Client: The target is a phage-associated repressor from Staphylococcaceae.

Its sequence: MFSRNLKYLRQKNGLEQIDLAHKLGRKSASSISEWEKGKYTPKMSTLNKLAEIFNVSIDELMNEDLENGTSSEPKTLAAHLEGQDYTQEELDKILEFAEMVRKSRDK

The starting minibinder: SNEETEEIKKIIASELAILDAILDVLLSILDVYEAIVKGGKVSDKTSKKIEKTMTKIEKIKEDIGEVINPLWALYFALN

A model of the two together, with the target as the first chain:
Amino acid sequence: MFSRNLKYLRQKNGLEQIDLAHKLGRKSASSISEWEKGKYTPKMSTLNKLAEIFNVSIDELMNEDLENGTSSEPKTLAAHLEGQDYTQEELDKILEFAEMVRKSRDK
Amino acid sequence: SNEETEEIKKIIASELAILDAILDVLLSILDVYEAIVKGGKVSDKTSKKIEKTMTKIEKIKEDIGEVINPLWALYFALN
């Protein structure tokens, strides 16, 4: 959802990718291009800056359809994962990672 | 508990910040290499060697990106 919302908000505010890069203190739009293609989501500090620039919350930016949506309800784990285009293999990796983290804290 | 959940989220956010920094470096290297190749001031042999290295960097970049996305999904699922 983030990649669609980022592109929507950037275009709504009349910004080219390089304009947004400059607002983020970057010299190149390469990272912004990757984010809008859905290659990966940037780190939390970058998400905070984007949320501030566009006057939205991180949750709205990440989880709401800002172009077509008006949703405001919290989501369960299953609903959140269902709203993403994850393959079964990706879901399995998420669960494995969560279990590994839990085990490391137990000992 | 809520305290354990917040600790897990902090660990995930820290790992995401490290991976994000690595991706920024790889993108910067790709930008420099692309400029060198497009500048036309290197031999065809050197250009092909650079393009081969860029392909390897792209693969590494994509592999890291595939780790980042599930980590974010887990981060927000713990809210």
């Amino acid at each position: 959802m983030f990649s669609r919302n980022l592109k929507y908000l950037r275009q709504k505010n009349g910004l080219e990718q390089i304009d947004l890069a400059h607002k983020l203190g970057r010299k190149s739009a390469s990272s912004i291009s990757e984010w809008e293609k859905g290659k990966y989501t940037p780190k939390m500090s970058t998400l905070n800056k984007l949320a501030e620039i566009f006057n939205v919350s991180i949750d709205e930016l990440m989880n709401e359809d800002l172009e077509n949506g008006t949703s405001s309800e919290p989501k369960t784990l299953a609903a959140h994962l269902e709203g993403q285009d994850y393959t079964q293999e990706e879901l399995d990796k998420i669960l494995e990672f969560a279990e590994m983290v839990r085990k490391s804290r137990d000992k | 508990s809520n305290e354990e959940t917040e600790e897990i989220k902090k660990i995930i956010a820290s790992e995401l910040a490290i991976l994000d920094a690595i991706l920024d470096v790889l993108l910067s290297i790709l930008d420099v290499y692309e400029a060198i190749v497009k500048g036309g001031k290197v031999s065809d042999k050197t250009s092909k060697k650079i393009e081969k290295t860029m392909t390897k960097i792209e693969k590494i970049k994509e592999d890291i990106g595939e780790v980042i996305n599930p980590l974010w999904a887990l981060y927000f699922a713990l809210n």

Consultant: Every structure and binding outcome here is a computer prediction, not a measurement.

Client: I'm tempted to drop the binder mutant Asp20Lys from the panel. Would that mean missing a better binder?

Consultant: No, drop it; predicted binding declines. The mutation turns a negative charge on helix 1 into a positive one on a longer side chain. Neither the starting design nor the mutant docks reliably, so I can't tie the decline to a contact.

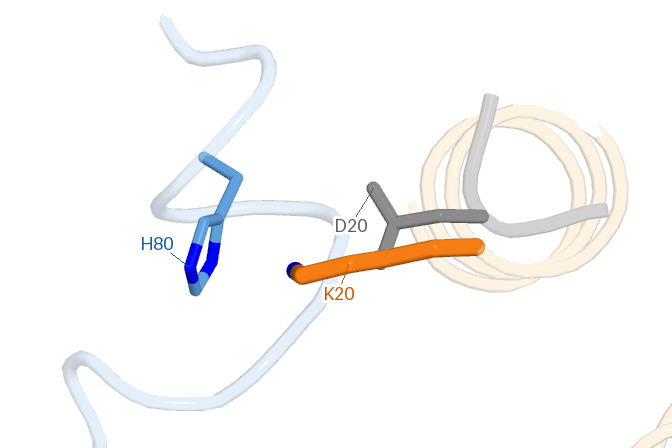
Asp20Lys near target His80, with the old side chain in gray, the new one in orange and the target residue in blue. Throughout, dashed lines are the polar contacts of just the one model drawn; some don't hold up in repeat predictions, and the text doesn't count them.

Client: Tell me if Trp72Glu compromises binding.

Consultant: Yes, predicted binding is compromised. Helix 2 trades a broad aromatic ring for a smaller, charged group that is costly to bury. That may remove a useful packing surface, though the binder's placement is uncertain before and after.

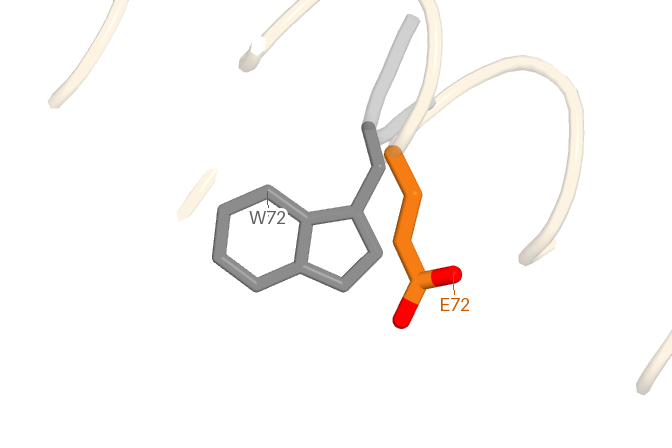
Trp72Glu, with no target residue close enough to draw.

Client: I need a binder at least as good as the incumbent, our best so far. Does Ile12Val + Asp31Pro clear that bar?

Consultant: No, it is predicted to fall short of the starting design. Both mutations lie in helix 1, where valine trims a hydrophobic side chain and proline removes a backbone hydrogen-bond donor. A disturbed helix is plausible, but the two effects can't be separated, and neither design has a dependable pose.

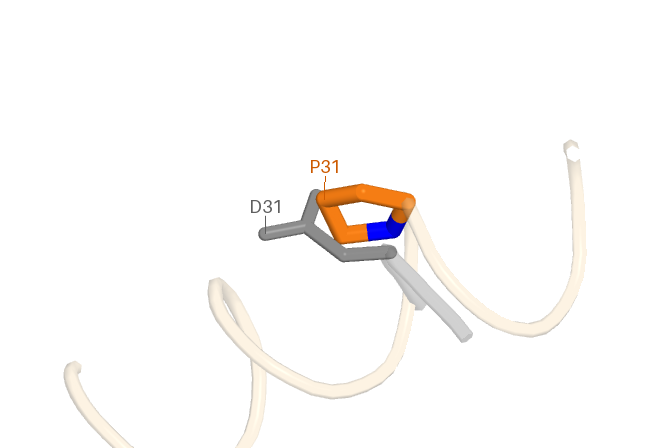
Asp31Pro, with no target residue within drawing range.

Client: Does Trp72Lys weaken binding?

Consultant: Yes, in the prediction it does. Again there are no trustworthy contacts to compare. Since both a positive and a negative replacement fare worse, I suspect that losing the ring matters more than the sign of the charge.

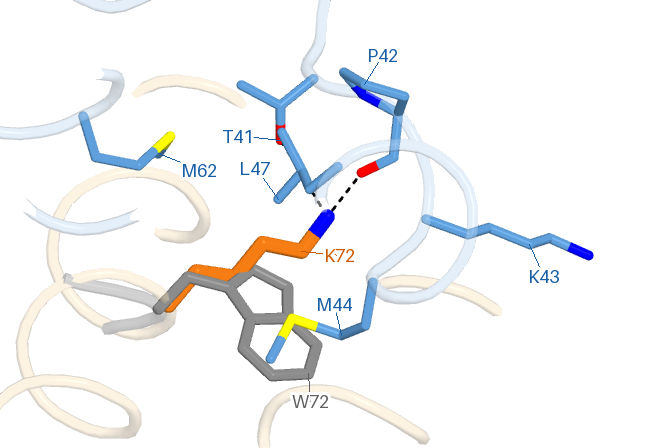
Trp72Lys with target Thr41, Pro42, Lys43, Met44, Leu47 and Met62.

Client: Would I miss a better binder by dropping Ile8Asn + Leu23Trp?

Consultant: No, let it go; computed binding declines. On helix 1, one hydrophobic residue turns polar and another becomes much bulkier. Either could be responsible, and with no settled placement for either design, contacts can't decide it.

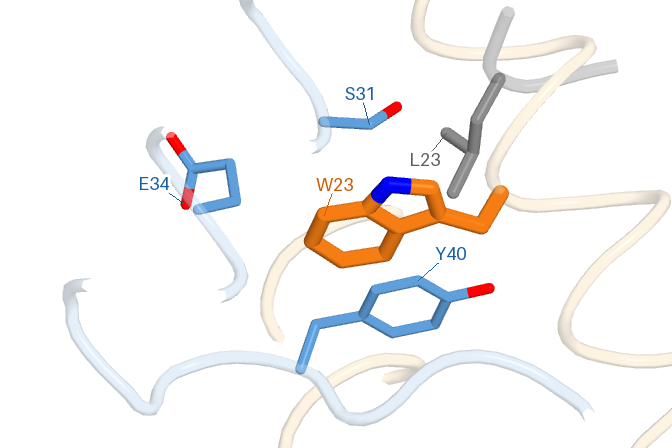
Leu23Trp with target Ser31, Glu34 and Tyr40.

Client: Tell me whether Ile68Ser compromises binding.

Consultant: Yes, it is expected to. Serine is small and polar, and offers helix 2 little of isoleucine's hydrophobic surface. The docking remains uncertain, so any lost packing could be against the target or within the binder.

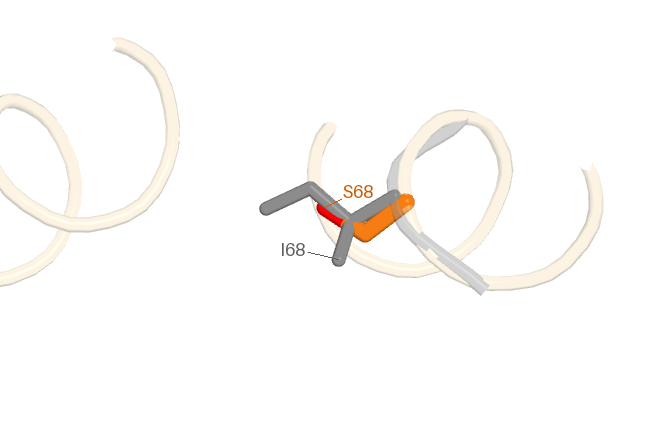
Ile68Ser, with no target residue near enough to show.

Client: Is Ala77Met at least as good as the incumbent?

Consultant: Yes, it roughly matches it in predicted binding. The longer side chain, near the end of helix 2, finds no consistent partner on the target, which may be why little changes. A tie leaves the starting design as the incumbent.

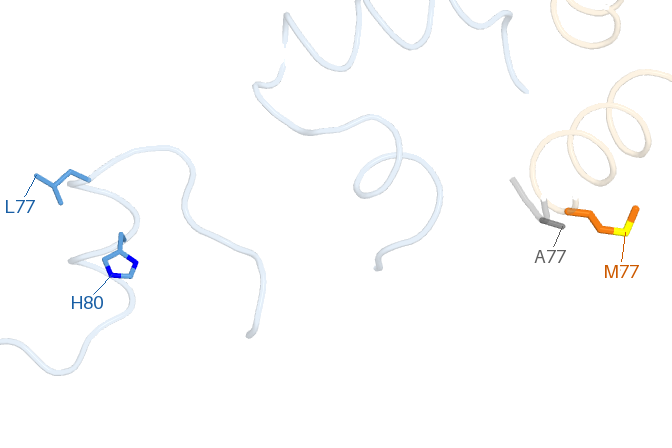
Ala77Met with target Leu77 and His80.

Client: Does Trp72Tyr weaken binding?

Consultant: Yes, modelled binding weakens, and the pose stays unresolved. Tyrosine keeps an aromatic ring, yet it loses ground as glutamate and lysine do. I infer that this position favors tryptophan's particular size or shape.

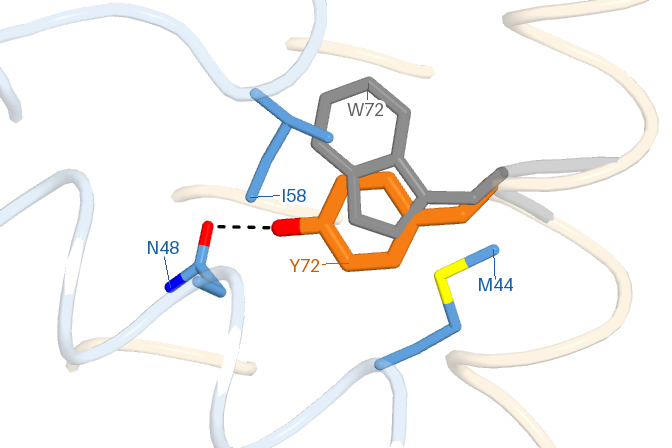
Trp72Tyr with target Met44, Asn48 and Ile58.

Client: I'm inclined to cut Glu7Asp + Leu27Val. Would I lose a better binder?

Consultant: No, cut it; predicted binding falls. Both mutations shorten helix 1 side chains and bring in residues less inclined to form helices. Reach or helix stability could suffer, but there are no reliable contacts to check, and neither mutation is tested alone.

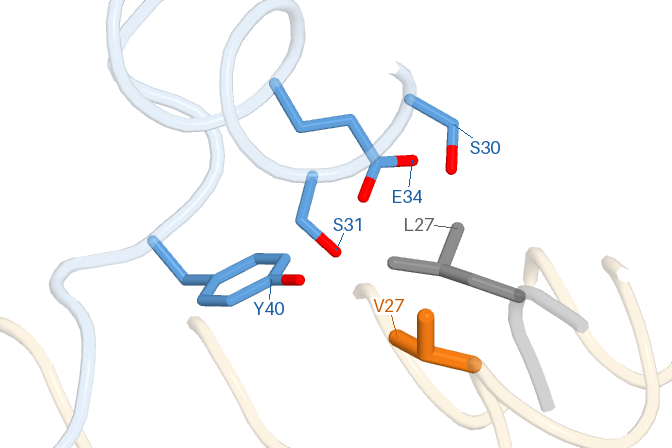
Leu27Val with target Ser30, Ser31, Glu34 and Tyr40.

Client: Tell me if Glu7Ile compromises binding.

Consultant: Yes, computed binding suffers. A charged residue early in helix 1 becomes hydrophobic and branched. Neither version settles convincingly on the target, so the cause stays open.

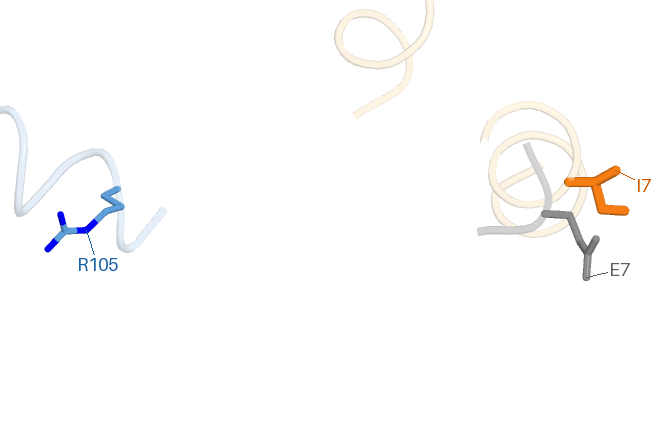
Glu7Ile with target Arg105.

Client: I need something no worse than the incumbent. Does Glu62Asp clear that bar?

Consultant: Yes, and it is predicted to surpass it, so this mutant becomes the incumbent. The helix 2 side chain keeps its charge but is one carbon shorter, and the binder now takes a credible pose. Asp62 sits near target Glu34, a pairing of like charges that doesn't itself explain the gain. Shortening might ease a repulsion, but I have no reliable earlier pose to compare.

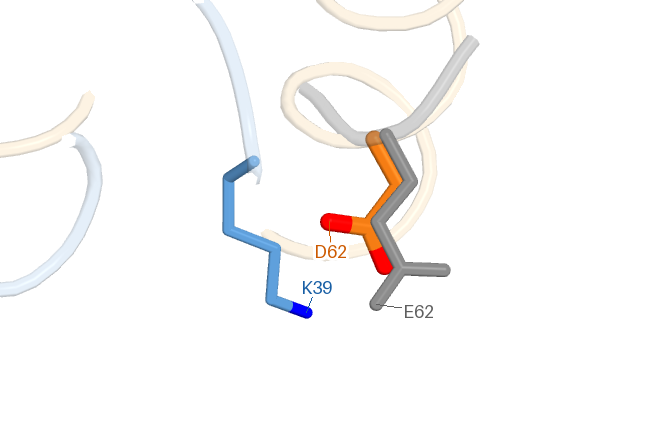
Glu62Asp with target Lys39.

Client: Does Tyr75Lys weaken binding?

Consultant: Yes, predicted binding drops sharply. In the incumbent, Tyr75 on helix 2 rests against target Met44; with lysine, the binder no longer docks convincingly. Aromatic rings pair well with methionine's sulfur-bearing side chain, and a flexible, charged residue is probably a poor substitute.

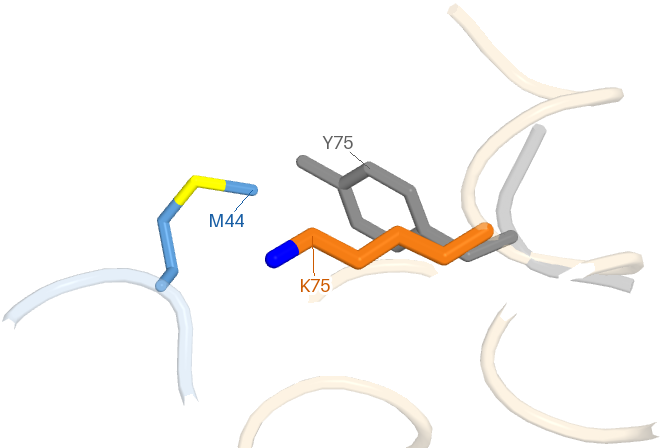
Tyr75Lys, laid onto the incumbent's pose, with target Met44.

Client: I'm tempted to drop Ala13Leu. Would that mean missing a better binder?

Consultant: Yes, keep it; it is predicted to bind better. Ala13 on helix 1 has no lasting contact with the target, whereas leucine reaches target Met44. The added hydrophobic packing apparently outweighs a lost contact between binder Ala17 and target Lys43. The incumbent now carries Ala13Leu + Glu62Asp.

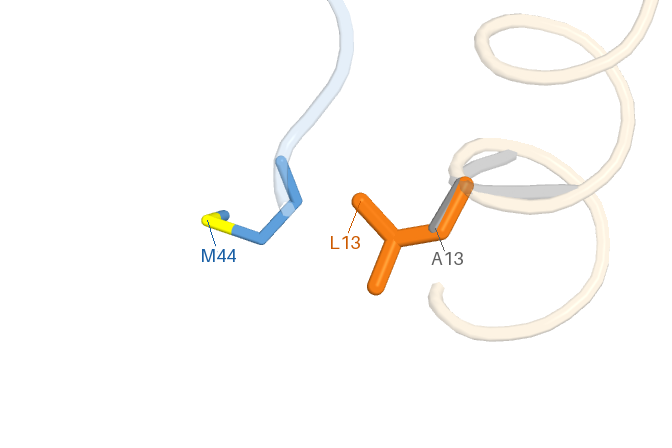
Ala13Leu with target Met44.

Client: Tell me if Leu23Phe compromises binding.

Consultant: Yes, severely, according to the prediction. Leu23 on helix 1 lies against target Tyr40, while phenylalanine touches both that ring and target Glu34. Binder Asp24 gains a hydrogen bond to target Tyr40, and binder Trp72 gains one to the backbone of target Pro42, but binder Lys61 stops packing against Glu34. The rigid ring may crowd this patch; added contacts need not mean a better fit.

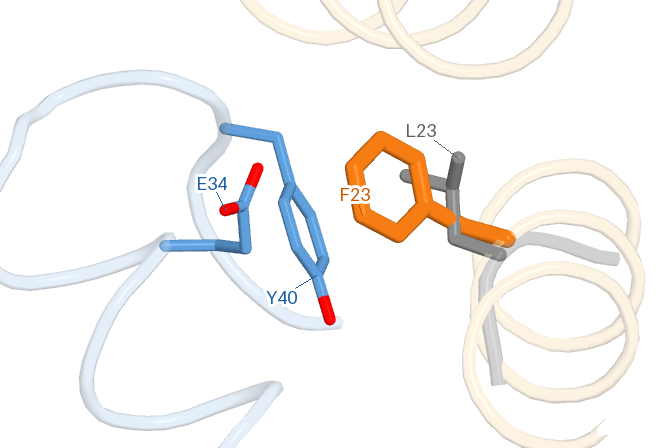
Leu23Phe with target Glu34 and Tyr40.

Client: Does Asp20His + Leu78Lys at least equal the incumbent?

Consultant: No, its predicted binding falls far short. Asp20 on helix 1 nestles against target Lys43 and hydrogen-bonds to its backbone, while Leu78 at the end of helix 2 has no regular target partner. The mutant loses any dependable pose. Removing the aspartate is the likelier cause, though the pair doesn't isolate it.

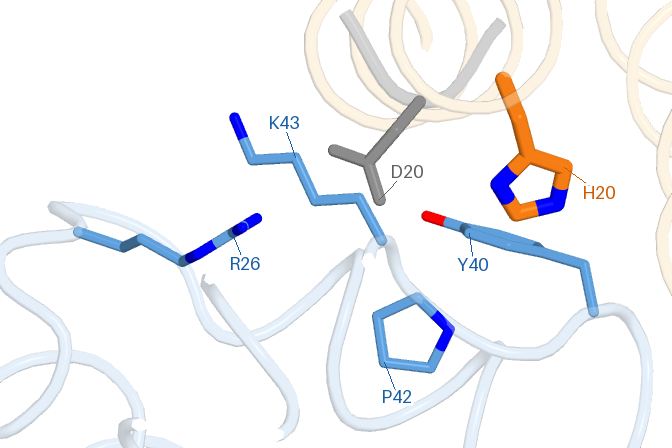
Asp20His, laid onto the incumbent's pose, with target Arg26, Tyr40, Pro42 and Lys43.

Client: Does Leu23Ile weaken binding?

Consultant: No, it strengthens predicted binding. Isoleucine keeps leucine's contact with target Tyr40, and over on helix 2, Asp62 gains a salt bridge to target Lys39. The same volume, branched closer to the backbone, may let the helices seat more favorably. Leu23Ile joins Ala13Leu + Glu62Asp in the incumbent.

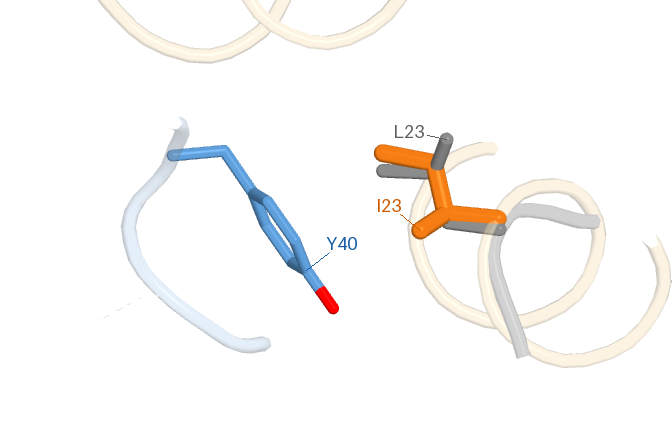
Leu23Ile with target Tyr40.

Client: If I leave Ile68Ala off the panel, do I miss a better binder?

Consultant: No, leave it off; computed binding declines steeply. Ile68 on helix 2 presses against target Tyr40, and alanine loses that contact. Binder Asp20 also trades its hydrogen bond to the backbone of target Lys43 for one to Tyr40, and binder Glu58 comes near the like-charged target Glu34. With serine also unfavorable here, hydrophobic bulk at position 68 seems important.

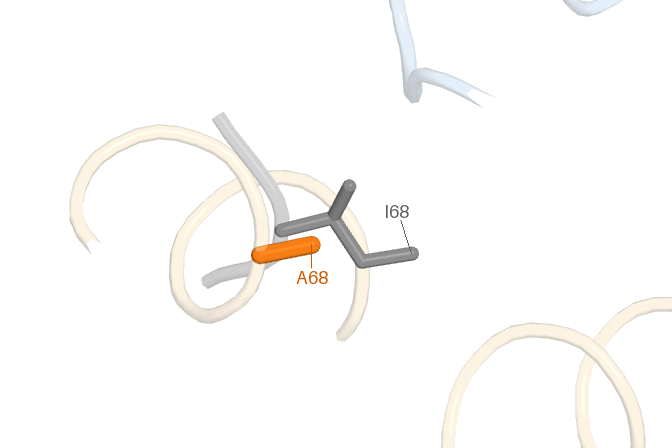
Ile68Ala, with no target residue close enough to appear.

Client: Tell me whether Asp20Tyr compromises binding.

Consultant: Yes, modelled binding is badly compromised. Aspartate's hydrogen bond to the backbone of target Lys43 gives way to bonds with the backbone of target Thr41 and Pro42, and the ring lies along all three residues.

The binder shifts as well. Its Asn69 gains hydrogen bonds to the backbone of target Gly38 and Thr41, but its Leu13 leaves target Met44, and its Glu58 approaches the negative target Glu34. Its Asp24 loses both a salt bridge to target Arg26 and a hydrogen bond to target Ser31. Making room for the ring appears to cost more than the new bonds return.

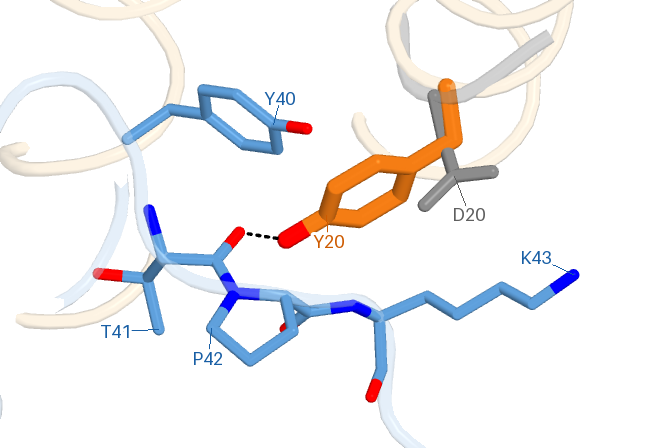
Asp20Tyr with target Tyr40, Thr41, Pro42 and Lys43.

Client: I need a binder at least as good as the incumbent. Does Ala17Asp + Ile23Met clear that bar?

Consultant: Yes, it surpasses it in predicted binding, and both helix 1 mutations are kept. Position 17 only grazes target Lys43, as either alanine or aspartate, and methionine takes over isoleucine's packing against target Tyr40. Binder Asp24 loses its hydrogen bond to target Ser31, so the contacts offer no clear reason for the gain. A negative charge near the lysine could help, as could a flexible chain against the ring, but neither mutation can take the credit alone.

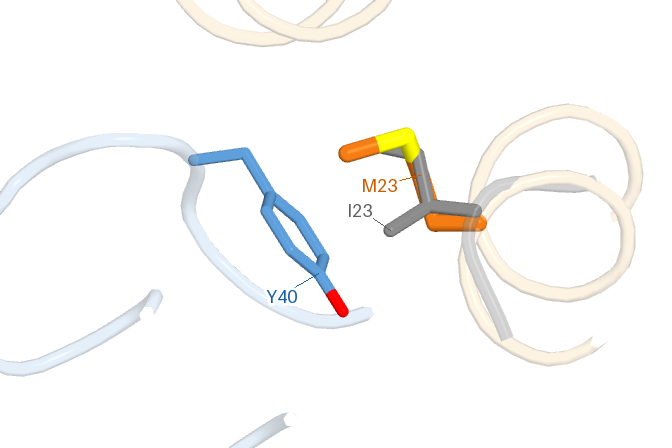
Ile23Met with target Tyr40.

Client: Which design comes out best overall?

Consultant: The one carrying Ala13Leu + Ala17Asp + Leu23Met + Glu62Asp relative to the start. It is predicted to bind far better than the starting design, with a confidently modelled interface.

Its sequence: SNEETEEIKKIILSELDILDAIMDVLLSILDVYEAIVKGGKVSDKTSKKIEKTMTKIEKIKDDIGEVINPLWALYFALN

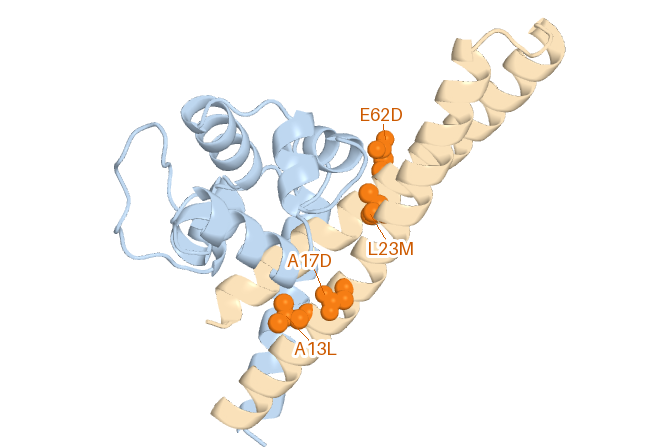
The whole final complex, with the target in pale blue, the binder in pale orange and the side chains that differ from the start as orange spheres.

Client: What does this target want from a binder?

Consultant: The predictions favor hydrophobic cover for target Tyr40 and Met44. Tyr40 is met by binder positions 23 and 68. At 23, the favored side chain is nonpolar and nonaromatic: isoleucine, or methionine when paired with Asp17. At 68, isoleucine does better than the smaller alanine or serine.

Target Met44 is met by binder Leu13, Trp72 and Tyr75, which suggests a side chain with enough reach at 13 and large rings at the other two. Trp72 also lies against target Thr41, Pro42, Lys43 and Leu47 and hydrogen-bonds to the backbone of the first two, which may be why none of its replacements keeps up. Nearby, binder Phe76 meets target Met62, and binder Asn69, Pro70 and Ala73 gather on target Tyr86, with Pro70 also reaching target Ile94. No mutant tests those contacts.

Client: And around those patches?

Consultant: The predictions favor a short acidic residue at binder position 20, bonded to the backbone of target Lys43, and aspartate over glutamate at 62, paired with target Lys39 despite the nearby target Glu34. The best design also has salt bridges from its Asp24 to target Arg26 and from its Lys61 to target Glu34. Its Asp31 hydrogen-bonds to target Ser28 and Ser30, and its Leu27 covers target Ser30, Ser31 and Glu34, though none of these four binder residues is varied alone.

The predictions argue against lysine or a bulky ring at binder position 20, phenylalanine at 23, a small residue at 68, and giving up Trp72 or Tyr75. They favor side chains that fit snugly around target Tyr40 and Met44 while leaving Asp20's hydrogen bond and the surrounding salt bridges in place.